# Substitutions in a minibinder against yeast TFIID subunit 14

The target is transcription initiation factor TFIID subunit 14 from Saccharomyces cerevisiae.

Target sequence: GSHMVATVKRTIRIKTQQHILPEVPPVENFPVRQWSIEIVLLDDEGKEIPATIFDKVIYHLHPTFANPNRTFTDPPFRIEEQGWGGFPLDISVFLLEKAGERKIPHDLNFLQESYEVEHVIQIPLNKPLLTEELAKSGST

Starting binder sequence: GLERLRELVIRLMLTEDPKEFFRLAKEAIKEVERMKPLLDEKMKKAFEEMKEQVKEKEKQAGDKEATRKFMRFAGVFFFHAFLQILAAKARQ

Predicted structure:
């Protein structure tokens, strides 16, 4: 029969920042804002470290953006954009060695200048390079 | 027309009441449909999908948080559609 793959849990932190661009004229009286999203991993002491367990991240932006599926390959996978309205989006993170995709819902909103949201993900221990990277953030 | 769509998209961005939102969204759909040739092909496709989502989400009015997230998603869409139409009319 099938063998179950051992897994571990890790916590990622999605860090969102935004601010009004005061030198940009409002559009129909809505301020234009610049916003950014970054992704980090937490170690077992809760300290931020680079999320080197992922080889790419895709931000699935609102369909009104040009090229709305934005791919980044280097931690902290930073995206910057401008807009006048927040929206929900999905963020795909891809584990090393094709060990899987995790789709993480994120709410881009303008309620705070800076906010962080944590997500726990389960990661398989069946890939050697991924397991090596996992050891940097906790028990394997 | 264009001015009615402007009024609608501003109200869509600001309303917190789902009943008012869906009433306004249906009006905005009618206005965008009339001016649909001014949208590019990507926006036309997104508009057809948005029309179906508005119908579906209005019928599924049970999860207030999901509804509020949809309202923000849809408001951003109609605002962008208005801006594309406005830019296209300025070029004519």
């Amino acid at each position: 029969g099938s063998h179950m793959v051992a897994t571990v849990k890790r916590t990622i932190r999605i860090k969102t920042q935004q601010h009004i661009l005061p030198e940009v004229p409002p559009v129909e009286n809505f301020p234009v804002r610049q916003w950014s999203i970054e992704i980090v991993l937490l170690d077992d002491e809760g300290k931020e470290i680079p999320a080197t367990i992922f080889d790419k991240v895709i931000y699935h932006l609102h369909p009104t953006f040009a090229n709305p599926n934005r791919t980044f390959t280097d931690p902290p996978f930073r995206i910057e954009e401008q807009g006048w309205g927040g929206f929900p989006l999905d963020i795909s993170v891809f584990l090393l060695e094709k060990a899987g995709e995790r789709k993480i819902p994120h709410d881009l909103n303008f309620l705070q200048e800076s906010y962080e949201v944590e997500h726990v993900i389960q990661i398989p221990l069946n890939k050697p390079l991924l397991t090596e990277e996992l050891a940097k953030s906790g028990s394997t | 027309g264009l001015e009615r769509l402007r009024e609608l998209v501003i109200r869509l961005m600001l309303t917190e009441d789902p009943k008012e939102f869906f009433r306004l969204a249906k009006e905005a759909i009618k206005e965008v449909e009339r001016m649909k040739p001014l949208l590019d092909e990507k926006m036309k496709k997104a508009f057809e999908e948005m029309k179906e989502q508005v119908k579906e989400k209005e019928k599924q009015a049970g999860d207030k948080e999901a509804t509020r997230k949809f309202m923000r998603f849809a408001g951003v869409f109609f605002f962008h559609a208005f801006l594309q139409i406005l830019a296209a009319k300025a070029r004519q």

All structures and binding effects described here are computed predictions, and none has been measured.

## Trial 1: H80->N

H80->N, in binder helix 4, leaves predicted affinity about unchanged, and the starting design remains the incumbent. Like histidine, asparagine hydrogen-bonds to target T64 and rests against T64 and W84, which suggests that a smaller polar side chain can do the same job.

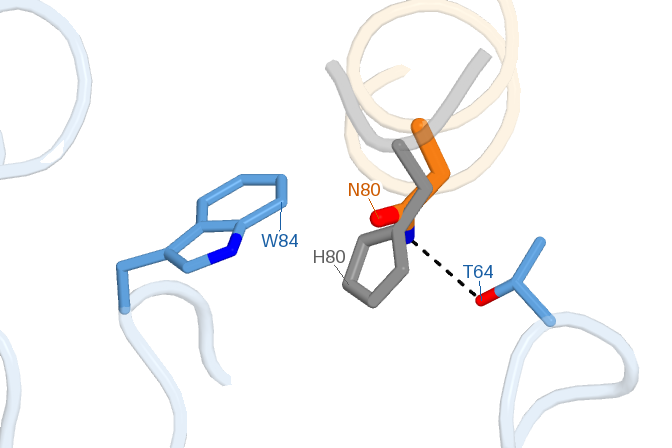
H80->N with the old side chain in gray, the new one in orange, and target T64 and W84 in blue. Here and below, any dashes link polar atoms that lie close in one sampled model; the text goes by what most predictions agree on, which may be fewer bonds.

## Trial 2: V76->N

V76->N, also in helix 4, gives a much poorer predicted binder. Valine sits against target H62 and G85, whereas the variant cannot be placed reliably on the target. Burying a polar amide in this close-fitting spot is probably costly.

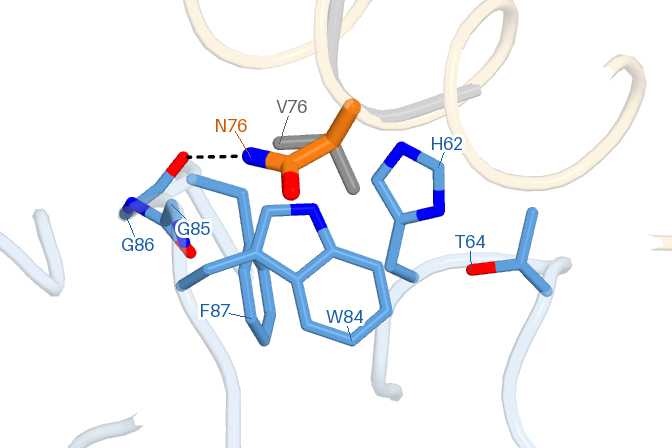
V76->N with target H62, T64 and W84 through F87.

## Trial 3: F77->N

With F77->N in helix 4, predicted affinity is far lower. Phenylalanine only grazes target H62 and T64, yet the variant has no dependable binding mode. Such light contacts do not explain the loss; the ring may support the binder's own fold.

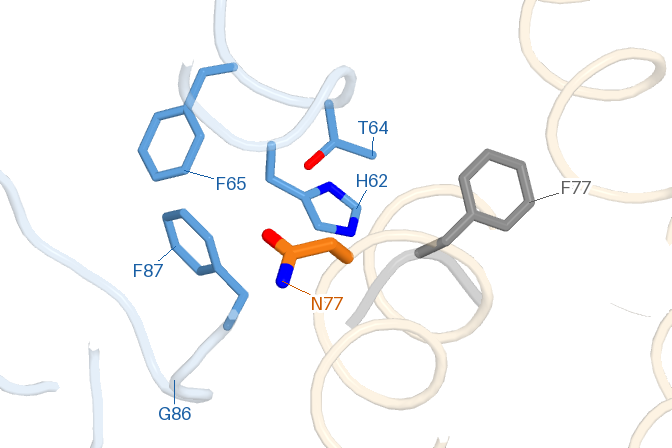
F77->N overlaid on the earlier design's pose, near target H62, T64 and F65.

## Trial 4: R72->L/F77->T

The helix 4 pair R72->L/F77->T lowers predicted affinity. The salt bridge from binder R72 to target D107 disappears, leucine merely brushes target G86, F87 and D107, and binder E65 lies near the like-charged D107. Threonine adds a hydrogen bond to target H62. The effects of the two substitutions cannot be separated.

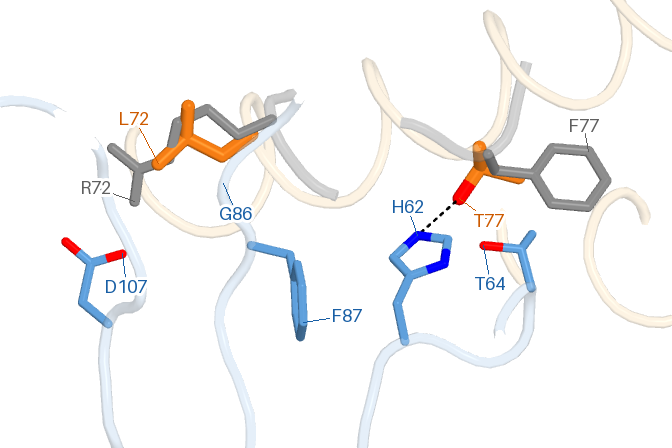
R72->L/F77->T with target H62, T64, G86, F87 and D107.

## Trial 5: F73->V

Predicted affinity falls sharply with F73->V in helix 4. Valine keeps the backbone hydrogen bond to target H62 and the packing against H62 and P88, but no longer reaches P63. Binder F79 and F82 also lose target E28, although binder R72 gains contacts with target F87 and L108. Valine seems too short to replace a ring lying against the prolines.

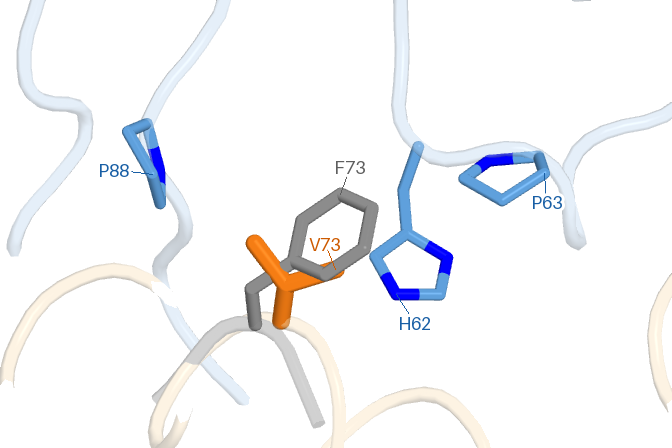
F73->V with target H62, P63 and P88.

## Trial 6: M13->F

M13->F, in helix 1, yields a poorer predicted binder. Methionine packs against target F30, while phenylalanine only skims target W84. Binder L14 loses F30 as well, and binder F79 loses target V27 and E28, so the rigid ring may displace its neighbours.

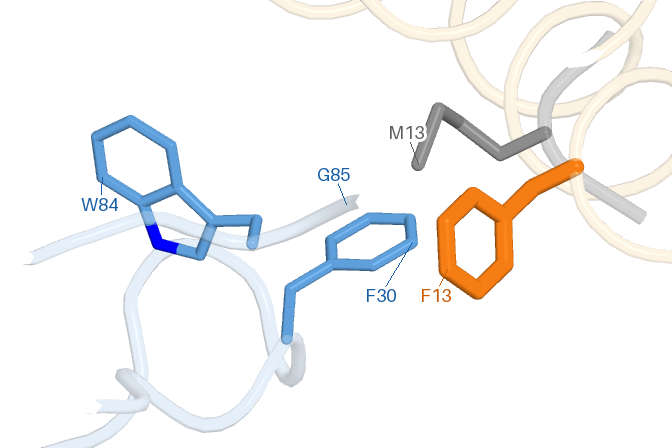
M13->F with target F30, W84 and G85.

## Trial 7: A66->G/F73->Y

A66->G/F73->Y, both in helix 4, makes little difference to predicted affinity and is not carried forward. Binder position 66 has no stable target contact with either residue. Tyrosine retains the backbone hydrogen bond to target H62 and the packing against H62 and P63, though not P88. Another aromatic ring appears to be tolerated.

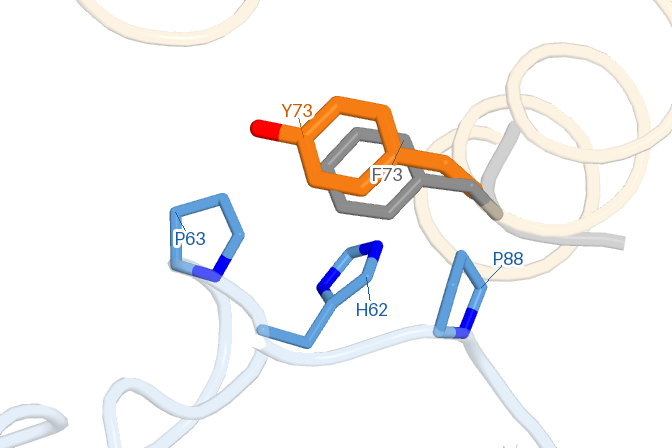
F73->Y with target H62, P63 and P88.

## Trial 8: F73->N

The F73->N variant is a far poorer predicted binder. The ring that covers target H62, P63 and P88 is gone, and no reliable complex emerges. Together with the valine and tyrosine results, this points to a need for a broad aromatic surface.

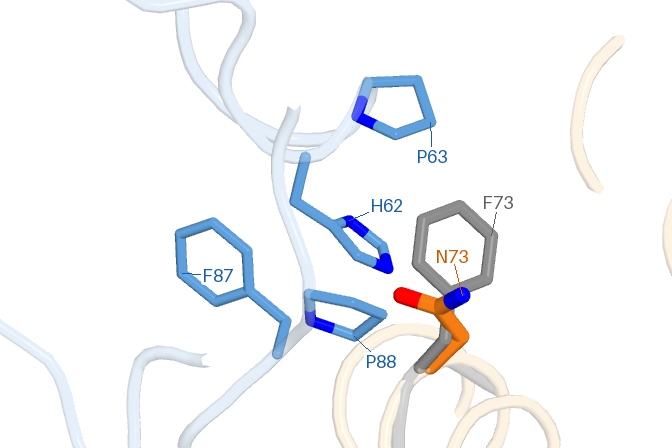
F73->N with target H62, P63, F87 and P88.

## Trial 9: R72->S

With R72->S, predicted affinity is much higher, and the variant becomes the incumbent. Serine gives up the salt bridge to target D107 and makes only glancing contact with target G86. Binder R68 now pairs with D107, although the like-charged binder E65 is also close. A small residue may let the helix settle while R68 supplies the charge, an exchange not seen with leucine in trial 4.

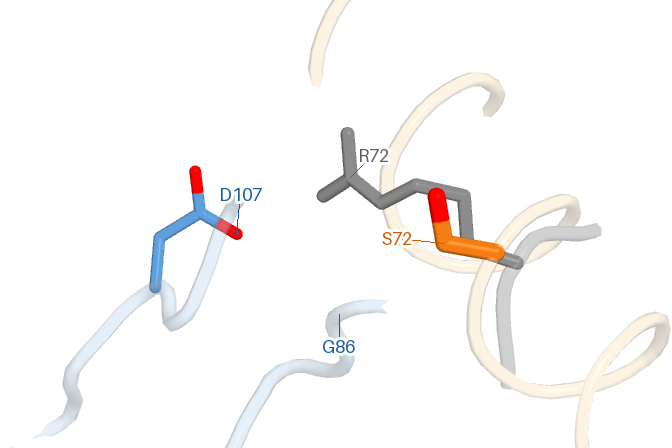
R72->S with target G86 and D107.

## Trial 10: F77->N

On the new incumbent, F77->N lowers predicted affinity steeply. As in trial 3, phenylalanine has only marginal contact with target H62 and T64, and the variant's placement is uncertain. The repeat suggests a need for hydrophobic bulk that direct contacts do not reveal.

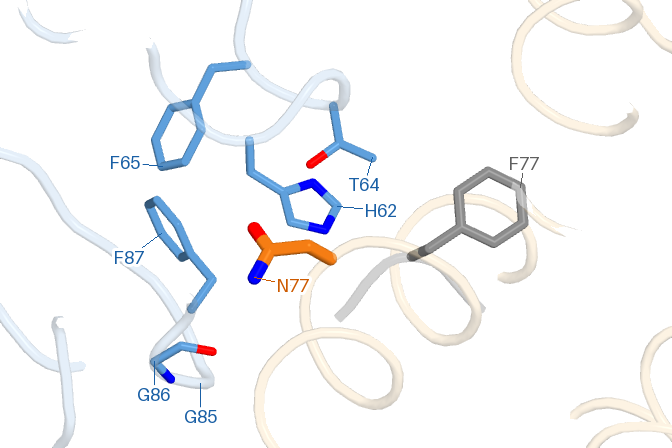
F77->N superimposed on the earlier design's pose, with target H62, T64, F65 and G85 through F87.

## Trial 11: F79->I/L83->Y

F79->I/L83->Y, in helix 4, produces a poorer predicted binder. Binder F79 spans target V27, E28, F30 and W84, but isoleucine reaches only W84. Tyrosine preserves leucine's contacts with V27 and W84. Lost coverage at position 79 is the likelier cause, though the pair does not isolate it.

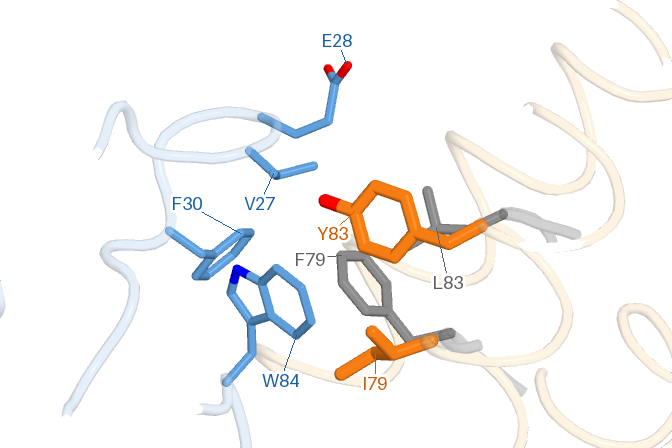
F79->I/L83->Y with target V27, E28, F30 and W84.

## Trial 12: L14->I/K42->S

Predicted affinity is lower with L14->I/K42->S. In helix 1, isoleucine still meets target F30. In helix 3, serine loses lysine's hydrogen bond to the backbone of target F65 and makes no lasting contact. That missing bond may account for the decline, but the isoleucine could contribute.

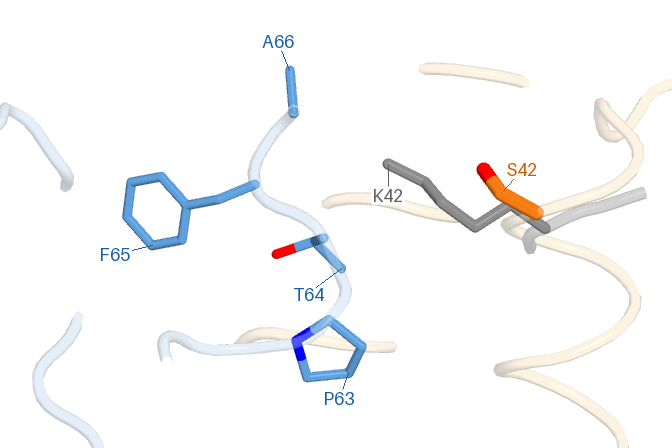
K42->S with target P63 through A66.

## Trial 13: K42->M

K42->M alone makes a much poorer predicted binder. Methionine has similar reach but cannot donate the hydrogen bond to the target F65 backbone, and it only grazes P63 and F65. Binder I10 also loses target F30. Both replacements at position 42 suggest that lysine's terminal amino group matters.

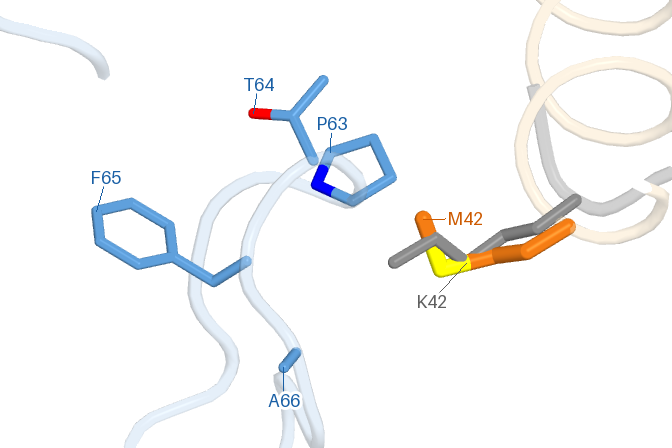
K42->M with target P63, T64, F65 and A66.

## Trial 14: F79->L

F79->L brings a large drop in predicted affinity. Leucine holds target F30 and W84 but lets go of V27 and E28. Binder L14 loses F30, while binder L86 picks up E28. Hydrophobic character alone appears insufficient without the ring's reach.

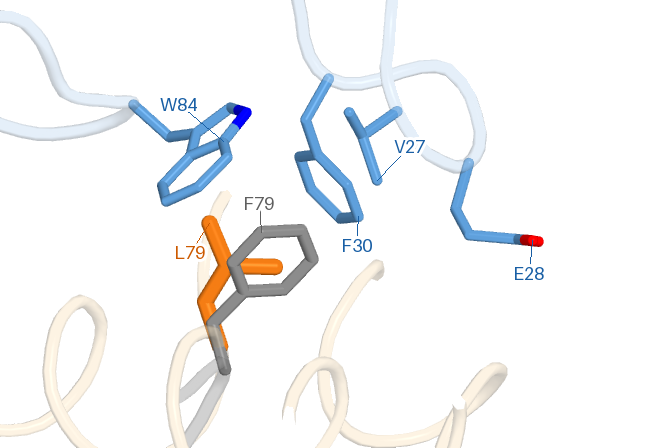
F79->L with target V27, E28, F30 and W84.

## Trial 15: F73->Y/F82->N

F73->Y/F82->N, in helix 4, gives a better predicted binder, which becomes the incumbent. Tyrosine keeps phenylalanine's contacts with target H62, P63 and P88. Asparagine replaces packing against target E28 with a hydrogen bond, and binder L86 also meets E28. An amide plausibly suits that carboxylate better than a ring does, but neither substitution is tested alone.

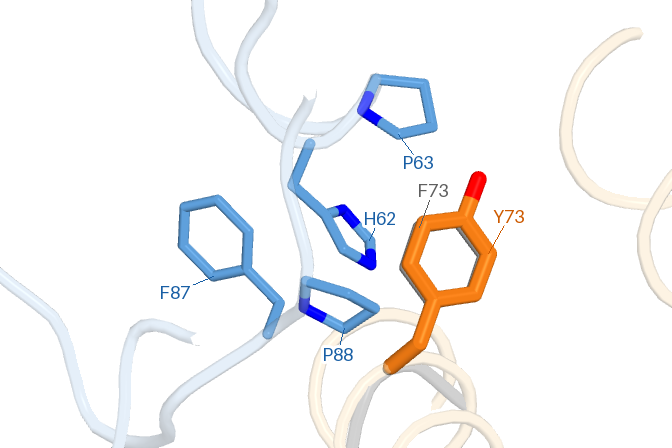
F73->Y with target H62, P63, F87 and P88.

## Trial 16: L86->Y

Predicted affinity declines with L86->Y, near the end of helix 4. Leucine lies against target E28, whereas tyrosine finds no stable partner. Binder N82 loses its hydrogen bond to E28 and binder M13 loses target W84, although binder R6 gains packing against E28. The larger ring may fit poorly beside this loop.

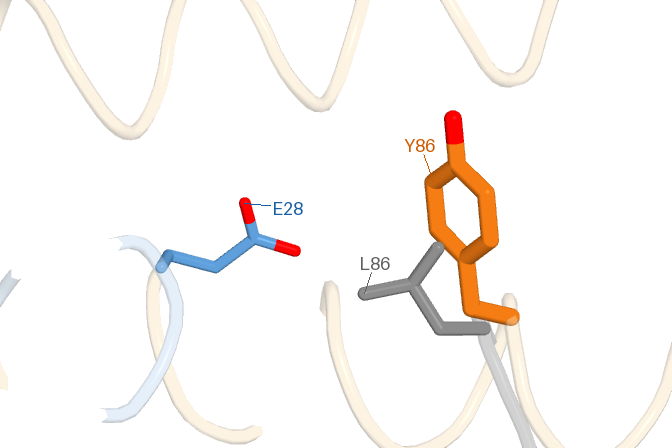
L86->Y with target E28.

## Trial 17: I10->V/M13->F

The helix 1 pair I10->V/M13->F results in a poorer predicted binder. Valine keeps target F30, and phenylalanine keeps F30 and W84, but binder L14 loses F30. The same loss occurs in trial 6, which casts suspicion on the phenylalanine without clearing the valine.

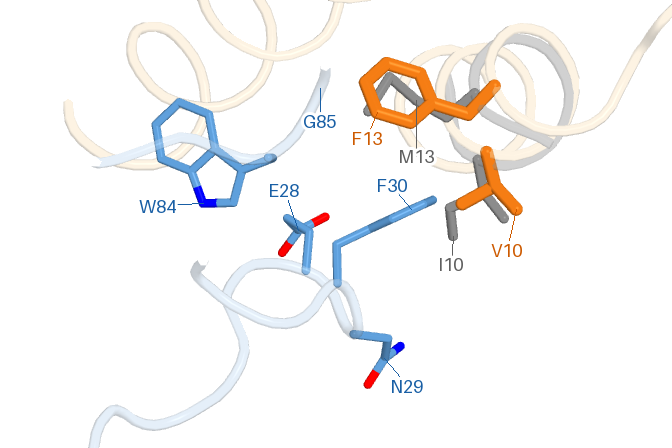
I10->V/M13->F with target E28, N29, F30, W84 and G85.

## Trial 18: R68->F/F79->W

With R68->F/F79->W in helix 4, predicted affinity is far lower. Phenylalanine forfeits the salt bridge to target D107, and binder K69 loses target P88 and D107. Tryptophan retains target V27, F30 and W84 but not E28, while binder H80 trades W84 for target F65. New packing by binder I10 and F77 does not compensate. Lost charge pairing, crowding by tryptophan or both may be responsible.

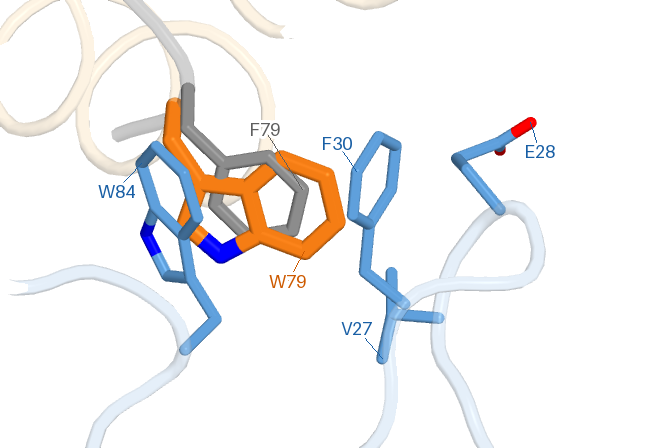
F79->W with target V27, E28, F30 and W84.

## Trial 19: I10->R

I10->R, in helix 1, raises predicted affinity and is carried forward. Arginine packs against target F30 as isoleucine does, and binder F77 now rests against target T64. The positive charge may complement nearby target E28, but no new salt bridge appears, so the contacts explain the gain only partly.

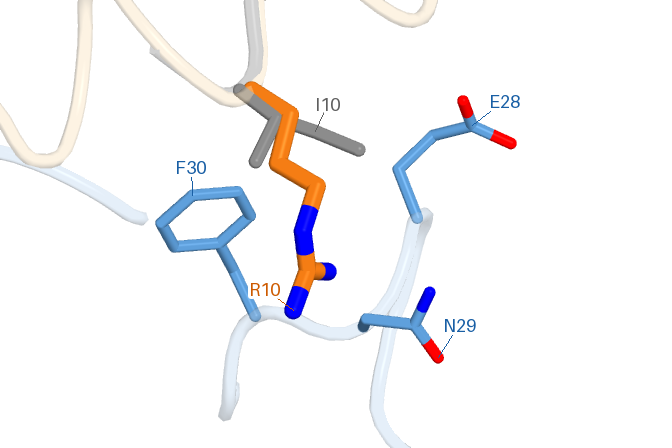
I10->R with target E28, N29 and F30.

## The final design

The best design carries I10->R/R72->S/F73->Y/F82->N. It is a far better predicted binder than the starting design, and its interface is modelled with confidence.

Final binder sequence: GLERLRELVRRLMLTEDPKEFFRLAKEAIKEVERMKPLLDEKMKKAFEEMKEQVKEKEKQAGDKEATRKFMSYAGVFFFHANLQILAAKARQ

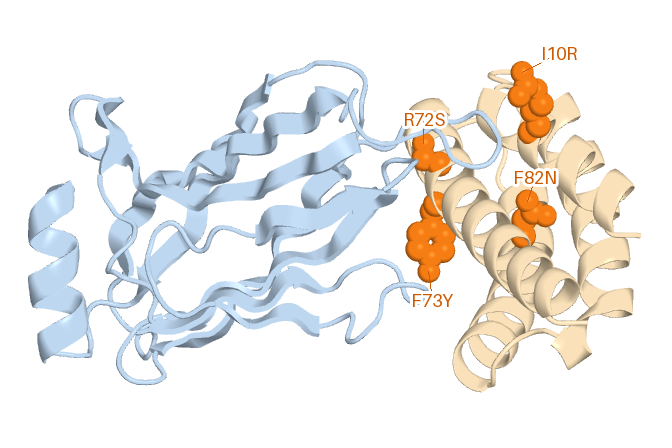
The final complex, with the target in pale blue, the binder in pale orange and the side chains that differ from the start as orange spheres.

## What the predictions favor

Binder helix 4 carries most of the interface. The predictions favor phenylalanine or tyrosine at position 73 against target H62, P63 and P88, and phenylalanine at 79 across target V27, E28, F30 and W84. Nonpolar valine at 76 and phenylalanine at 77 are preferred to the polar residues tried, while histidine or asparagine at 80 can hydrogen-bond to target T64. A small serine at 72 is favored, with binder R68 pairing with target D107. Around target E28, the best design has a hydrogen-bonding asparagine at 82 and leucine at 86.

On the other helices, the predictions favor lysine at 42 to reach the backbone of target F65, and binder R10, M13 and L14 to lay their aliphatic portions against target F30.

They disfavor asparagine at binder positions 73, 76 and 77, aliphatic replacements for the rings at 73 and 79, and loss of the amino group at 42. Added aromatic bulk at 13 and 86, and possibly at 79, also lowers predicted affinity.